Engineer: The target is the Orn/Lys/Arg decarboxylase major region from Methylocaldum marinum: MEDRKRTTEARILSHFPEVRTKVLASPEFAAWLSSLTALDVDGETLYLRGGDMLRDKDQVIFEWARQHGLLTDAAISRAMKAEDE

The starting antibody Fv, heavy chain (HC) and light chain (LC), each numbered sequentially, is: VH: QVQLQESGPGLVKPSETLSLTCTVSGGSISSGKYYWGWIRQPPGKGLEWIGSIHYSGSTYYNPSLKSRVTISVDTSKNQFSLKMNSMTAADTAVYYCAREGTMRLPFPGSRIPVGPIYWGQGTLVTVSS VL: QSALTQPPSVSGAPGQRVAISCTGSSASINDDSYVHWYQQLPRTAPKLLIYGTNFLRSGVPDRFSGSQSGTSASLVITGLQPEDEADYFCQSYDSSLNSLVFGTGTKVTVL

Backbone model:
């Protein structure tokens, strides 16, 4: 089965496994994540971000990584082009 | 995988108390991530939430039923239970137990139920003389 | 108390698109309250299809989708299949009642 059911963020992150590992190891990320309203369903946690739609864990990891310089716009663009081809 | 099984009598006389137990397997009732709920469905009709309990003892009840419903948890047996007093014919329904998702609210550090994830198979309870 | 309002029935031919509305109030459907959708086949327990308004449960075909706007939510089935014939219920948390509330239910008929 392809990754087409996953969010765009999850698909991009699959190109950068070391980024995911680094974010998950961060105590600052863990503290921030604990400060969010969260919905726990079926072994998955969704986080409320900005009063909008809920975000899954890969989406909040992606957001954190971008905001903290762990994932650049150039890297994102390269990963998106690779997924399309 | 978590499984839920309702047990209890299928027939209850008017004015008597219904007592149902839900046995949880493949998962722990002591998980802080979930509420445990009871839902009923009269034959051919819609779903009605009865109430939900967290293993810590925090409970939510349907306001229209609250005066006659008690939900409890027994963590040592991995079970939770429903007692409903003063049964009438209108209470004839399939009764489901369920594991429910939660919403964690950061500032009070509390959790509220958000709805069933896993359902038991249901047990028909008929109220008849 | 108040149930969420759904049309009693909708129908479509195989391959068509059907949509099921779910209308609540500002207390039951809002930016901080999310809608779940359940499918119930005859004489079986309901089964969760969609949680958090638009997240498909594992194993649910991607022809099912959900959305929410204002005090309403919608379930859409594209590419309708005969096995989709069932009752469908929406459900949310009503903050004014501190209660889970279910929709009135919609029967989907495949023609």
């Amino acid at each position: 089965m392809e990754d087409r059911k996953r969010t765009t963020e999850a698909r991009i992150l699959s190109h950068f496994p070391e980024v995911r590992t680094k974010v998950l190891a961060s105590p600052e990320f863990a503290a921030w994540l604990s400060s969010l309203t969260a919905l726990d369903v079926d072994g998955e946690t969704l986080y409320l971000r900005g009063g909008d739609m809920l975000r899954d864990k890969d989406q909040v990891i992606f957001e954190w990584a971008r905001q903290h310089g762990l994932l650049t716009d150039a890297a994102i663009s390269r990963a998106m082009k690779a997924e399309d081809e | 995988q978590v499984q839920l099984q309702e047990s209890g009598p299928g027939l209850v006389k008017p004015s008597e108390t219904l007592s149902l137990t839900c046995t949880v397997s493949g998962g722990s009732i002591s998980s802080g991530k979930y509420y445990w709920g009871w839902i009923r469905q009269p034959p051919g009709k819609g779903l009605e939430w009865i109430g939900s309990i967290h293993y810590s003892g925090s409970t939510y009840y349907n306001p229209s039923l609250k005066s006659r419903v008690t939900i409890s948890v027994d963590t040592s047996k991995n079970q939770f239970s429903l007692k409903m007093n003063s049964m009438t014919a209108a209470d004839t329904a399939v009764y489901y137990c369920a594991r429910e998702g939660t919403m964690r609210l950061p500032f009070p550090g509390s959790r509220i139920p958000v709805g069933p994830i896993y359902w038991g198979q249901g047990t028909l309870v008929t109220v008849s003389s | 108390q108040s149930a969420l309002t759904q049309p009693p029935s909708v129908s479509g031919a195989p391959g068509q698109r059907v949509a099921i509305s779910c209308t609540g109030s500002s207390a039951s459907i809002n930016d901080d309250s999310y809608v779940h959708w359940y499918q119930q086949l005859p004489r079986t327990a309901p089964k969760l299809l969609i949680y958090g308004t638009n997240f498909l449960r594992s194993g649910v075909p991607d022809r099912f989708s959900g959305s929410q706007s204002g005090t309403s939510a919608s379930l859409v089935i594209t590419g309708l299949q005969p096995e989709d014939e069932a009752d469908y219920f929406c459900q949310s948390y009503d903050s004014s009642l501190n209660s889970l509330v279910f929709g009135t239910g919609t029967k989907v008929t495949v023609l």

How does it sit?

Analyst: All structures and outcomes here are computed, not measured. HC CDR-H3 pairs backbone to backbone with target strand residues A38 and D40, and HC R111 forms a salt bridge with D40. LC Y34, Y51 and F55 cover a hydrophobic patch of target V41, L46, L48 and L54.

Engineer: How do HC M103V and LC F55L affect the favourability of binding?

Analyst: It is predicted to be about the same. In CDR-H3, valine only grazes target T37, where methionine rests. In CDR-L2, leucine likewise loosens contact with target L46 and L54. Neither snug fit seems essential.

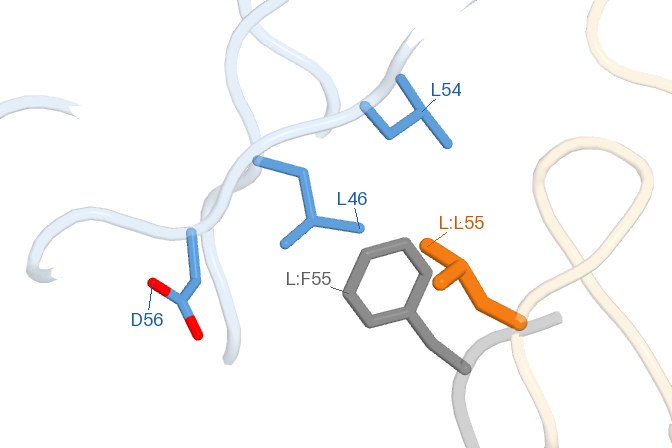
LC F55L beside target L46, L54 and D56, with the old side chain gray, the new orange and target residues blue. The close-ups each come from a single predicted structure, whose polar contacts are dashed; the discussion ignores those that don't recur across predictions.

Engineer: True or false: a candidate with HC K33H and LC Y34N would outperform the starting design.

Analyst: False, they are predicted to tie. The CDR-H1 histidine gains a hydrogen bond to target D40, while the CDR-L1 asparagine leaves target L48 and L54 for L39. Gain and loss may cancel.

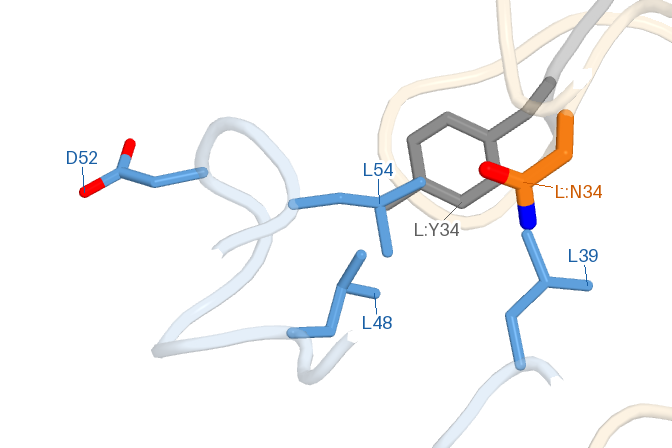
LC Y34N with target L39, L48, D52 and L54.

Engineer: Do HC I117V and LC Y34F strengthen the hold on the target?

Analyst: Yes, predicted binding strengthens, and this becomes the working design. The CDR-H3 valine keeps contact with target V41 and D42. Phenylalanine stays against target L54 but not L48, and LC D31 now approaches the like-charged target D52. Shedding a hydroxyl may suit a greasy patch, but the contacts don't explain the gain.

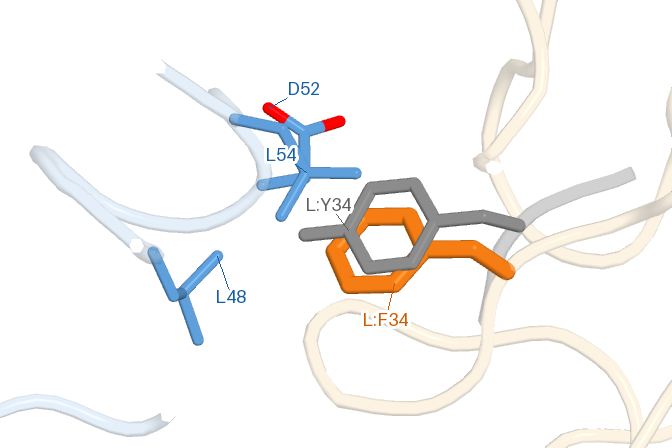
LC Y34F with target L48, D52 and L54.

Engineer: Do LC G52A and F55S, both in CDR-L2, weaken binding?

Analyst: No, modelled binding looks unaffected. Alanine, like glycine, just brushes target L39 and L54. Serine gives up target L46 and L54, but the possible repulsion between LC D31 and target D52 also disappears.

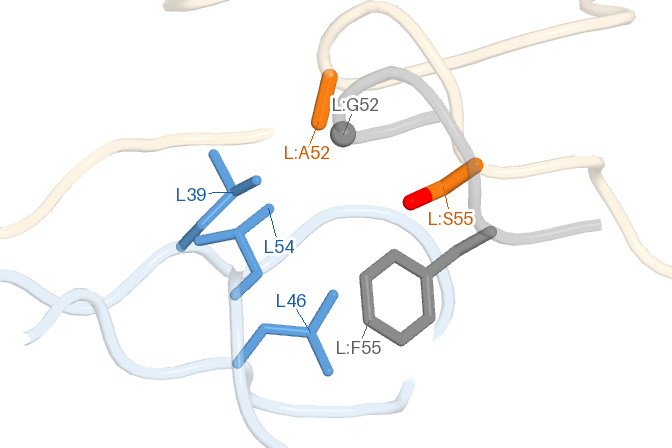
LC F55S and G52A with target L39, L46 and L54.

Engineer: What do HC M103K and R111Y, in CDR-H3, do to the favourability of binding?

Analyst: It is predicted to go down. Lysine keeps methionine's contacts with target T37 and L39, but tyrosine loses the salt bridge to target D40. HC R104 also loses its hydrogen bond to the target L33 backbone. The missing charge pair is a plausible cause, though neither change is isolated.

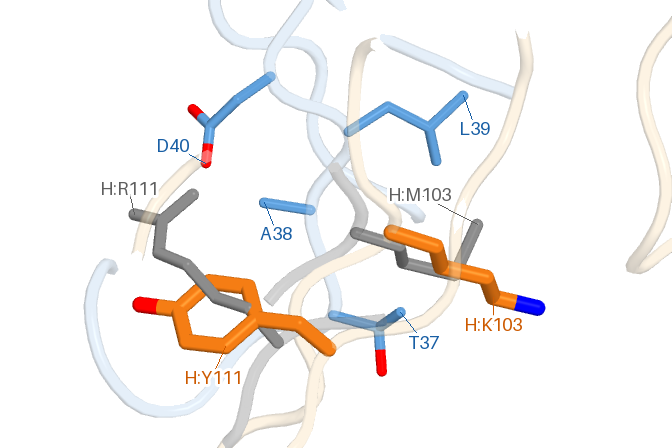
HC M103K and R111Y with target T37, A38, L39 and D40.

Engineer: True or false: LC D31N with F34I, in CDR-L1, would beat the working design.

Analyst: False, the prediction is a tie. Asparagine removes the negative charge near target D52, while isoleucine trades target L54 for L39. Any electrostatic relief may be offset by losing the ring.

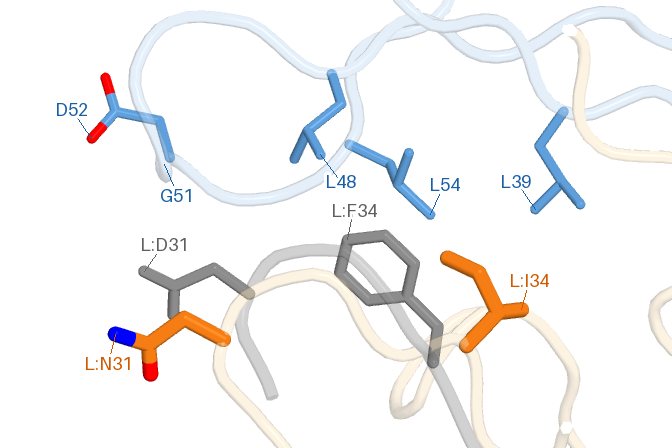
LC F34I and D31N with target L39, L48, G51, D52 and L54.

Engineer: Do HC Y34L and Y118N tighten the hold?

Analyst: No, predicted binding stays roughly where it is. Leucine in CDR-H1 loses faint contacts with target V41 and G43. Asparagine in CDR-H3 drops tyrosine's hydrogen bond to target D42, but LC R57 settles against that aspartate, perhaps compensating.

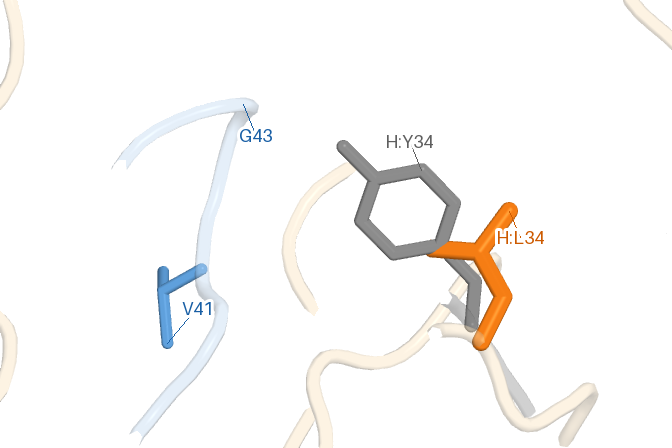
HC Y34L with target V41 and G43.

Engineer: Do HC Y118D and LC F55I weaken binding?

Analyst: No, computed binding is about level. Aspartate also lets go of target D42, and LC R57 again moves in. Isoleucine keeps target L54 but not L46. The HC Y118 hydrogen bond appears dispensable.

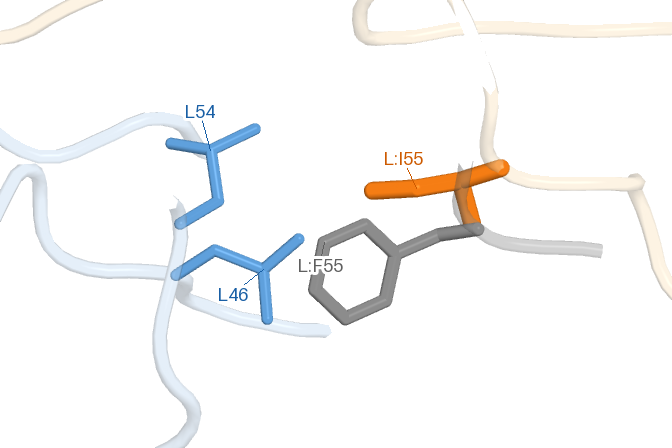
LC F55I with target L46 and L54.

Engineer: How does favourability respond to HC G101M and LC F55W?

Analyst: It is predicted to rise sharply, making this the working design. In CDR-H3, methionine lies against target L39 and V41, where glycine hardly reaches the strand. Tryptophan keeps target L46 and L54 and extends to R55 and D56. Both probably fill unused space, and I can't divide the credit.

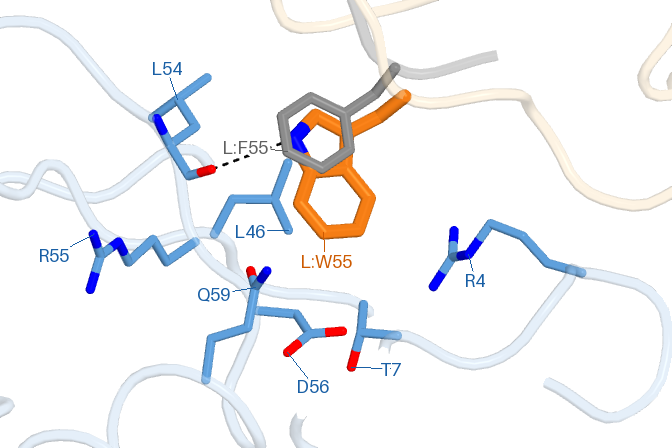
LC F55W with target R4, T7, L46, L54, R55, D56 and Q59.

Engineer: True or false: HC Y118K with LC Y51I would outperform the working design.

Analyst: False, it is predicted to underperform. Lysine scarcely meets target D42. Isoleucine, in the framework, retains target V41 and L46 but loses tyrosine's hydrogen bonds to target R4 and E44. Since HC 118 tolerates other replacements, I suspect LC 51.

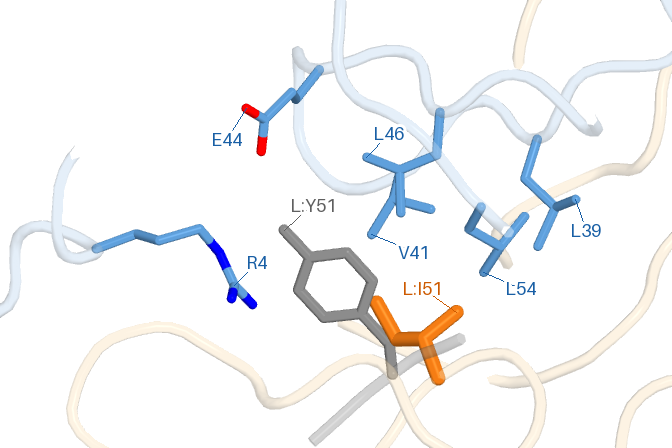
LC Y51I with target R4, L39, V41, E44, L46 and L54.

Engineer: Do LC Y51F and W55E strengthen binding?

Analyst: No, modelled binding gets weaker. Phenylalanine keeps the hydrophobic contacts but, lacking a hydroxyl, loses the same hydrogen bonds. Glutamate gains a salt bridge with target R4 while abandoning target L54, R55 and D56. Either loss could be responsible.

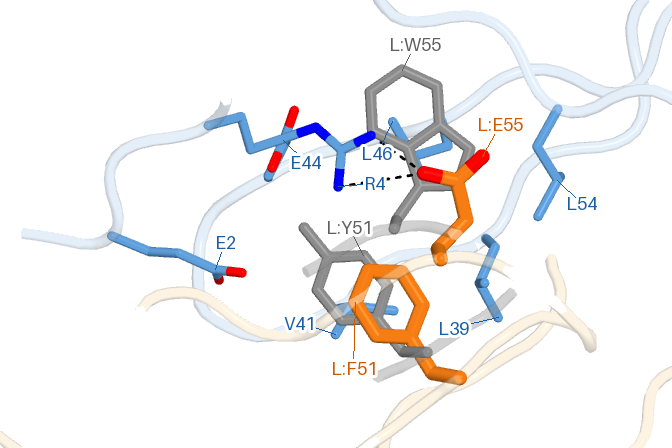
LC Y51F and W55E with target E2, R4, L39, V41, E44, L46 and L54.

Engineer: Do LC L56F and S58D, in CDR-L2, weaken binding?

Analyst: No, it looks unaffected in the predictions. The old residues only skim target R4 and D3. Phenylalanine now leans on R4 and aspartate pairs with target K5, but this N-terminal loop may be too exposed to reward them.

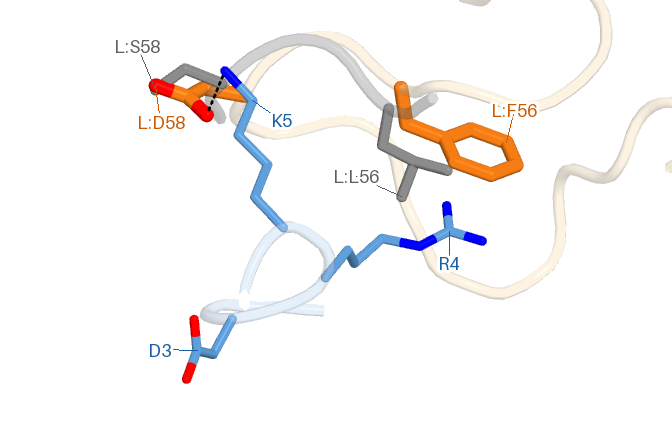
LC S58D and L56F with target D3, R4 and K5.

Engineer: What happens to favourability with LC D32L and S58A?

Analyst: It is predicted to go up, and both changes enter the working design. Position 32, in CDR-L1, only grazes target L48 before and after. Alanine skims target E2 and R4 as well as D3. The contacts explain little, though removing a charge beside a leucine may help.

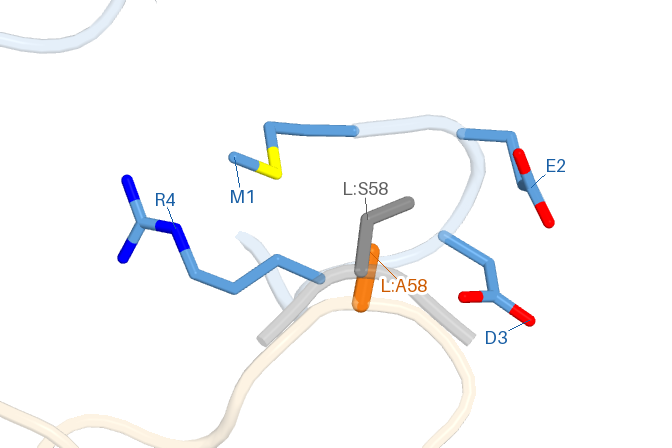
LC S58A with target M1, E2, D3 and R4.

Engineer: True or false: HC Y34W with LC F34S would beat the working design.

Analyst: False, it is expected to do worse. Tryptophan keeps target D40 and V41 but loses a hydrogen bond to the target G43 backbone. Serine leaves target L48 and D52 and hardly reaches L54. Uncovering those leucines may cost, although the earlier asparagine candidate ties without them.

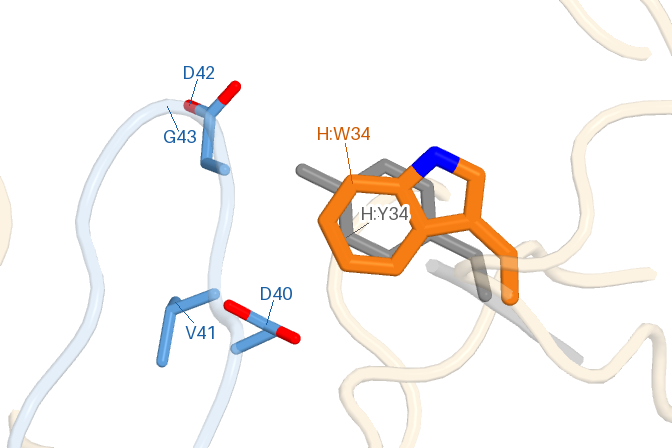
HC Y34W with target D40, V41, D42 and G43.

Engineer: Do HC R99Y and LC A58F strengthen the hold?

Analyst: No, predicted binding hardly moves. In CDR-H3, tyrosine replaces a salt bridge to target D42 with a hydrogen bond. Phenylalanine rests on target M1, D3 and R4, while LC D62 loses its salt bridge with target K5. The exchanges seem to balance.

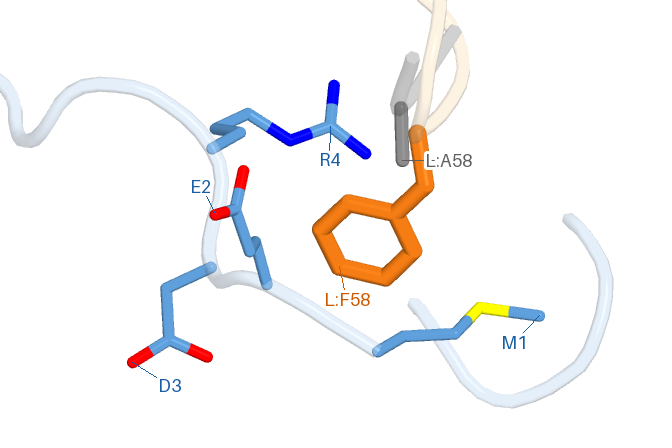
LC A58F with target M1, E2, D3 and R4.

Engineer: Which design is best overall?

Analyst: The one carrying HC G101M and I117V with LC D32L, Y34F, F55W and S58A. It is predicted to bind far better than the start, with a confidently modelled interface: VH: QVQLQESGPGLVKPSETLSLTCTVSGGSISSGKYYWGWIRQPPGKGLEWIGSIHYSGSTYYNPSLKSRVTISVDTSKNQFSLKMNSMTAADTAVYYCAREMTMRLPFPGSRIPVGPVYWGQGTLVTVSS VL: QSALTQPPSVSGAPGQRVAISCTGSSASINDLSFVHWYQQLPRTAPKLLIYGTNWLRAGVPDRFSGSQSGTSASLVITGLQPEDEADYFCQSYDSSLNSLVFGTGTKVTVL

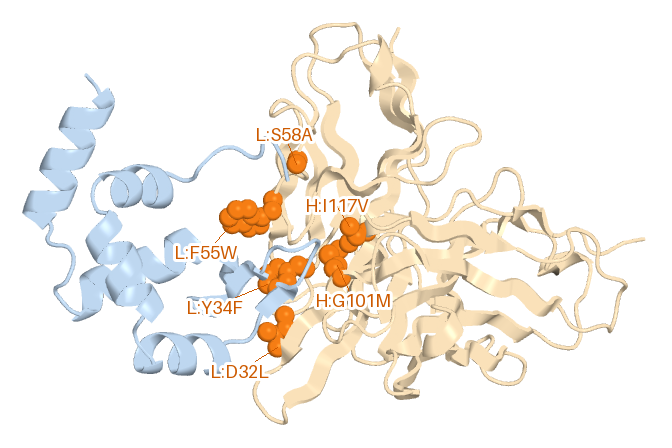
The whole final complex, with the target pale blue, the binder pale orange and side chains that differ from the start as orange spheres.

Engineer: What does this target want from a binder?

Analyst: The predictions favour keeping the backbone pairing of HC T102 and R104 with the target strand, and covering the hydrophobic patch with large side chains: methionine at HC 101 over target L39 and V41, tryptophan at LC 55 over target L46 and L54, and phenylalanine at LC 34 beside target L48.

The acidic rim appears to suit polar partners: arginine at HC 111 for target D40, tyrosine at LC 51 for target E44, and arginine at LC 57 for target D42. HC 118 is more forgiving, and added contacts with the target's N-terminus don't reliably help.

Avoid losing the LC 51 hydroxyl or the HC 111 charge, and be wary of glutamate at LC 55 or serine at LC 34. Every change comes paired with another, so these preferences for single positions remain inferences.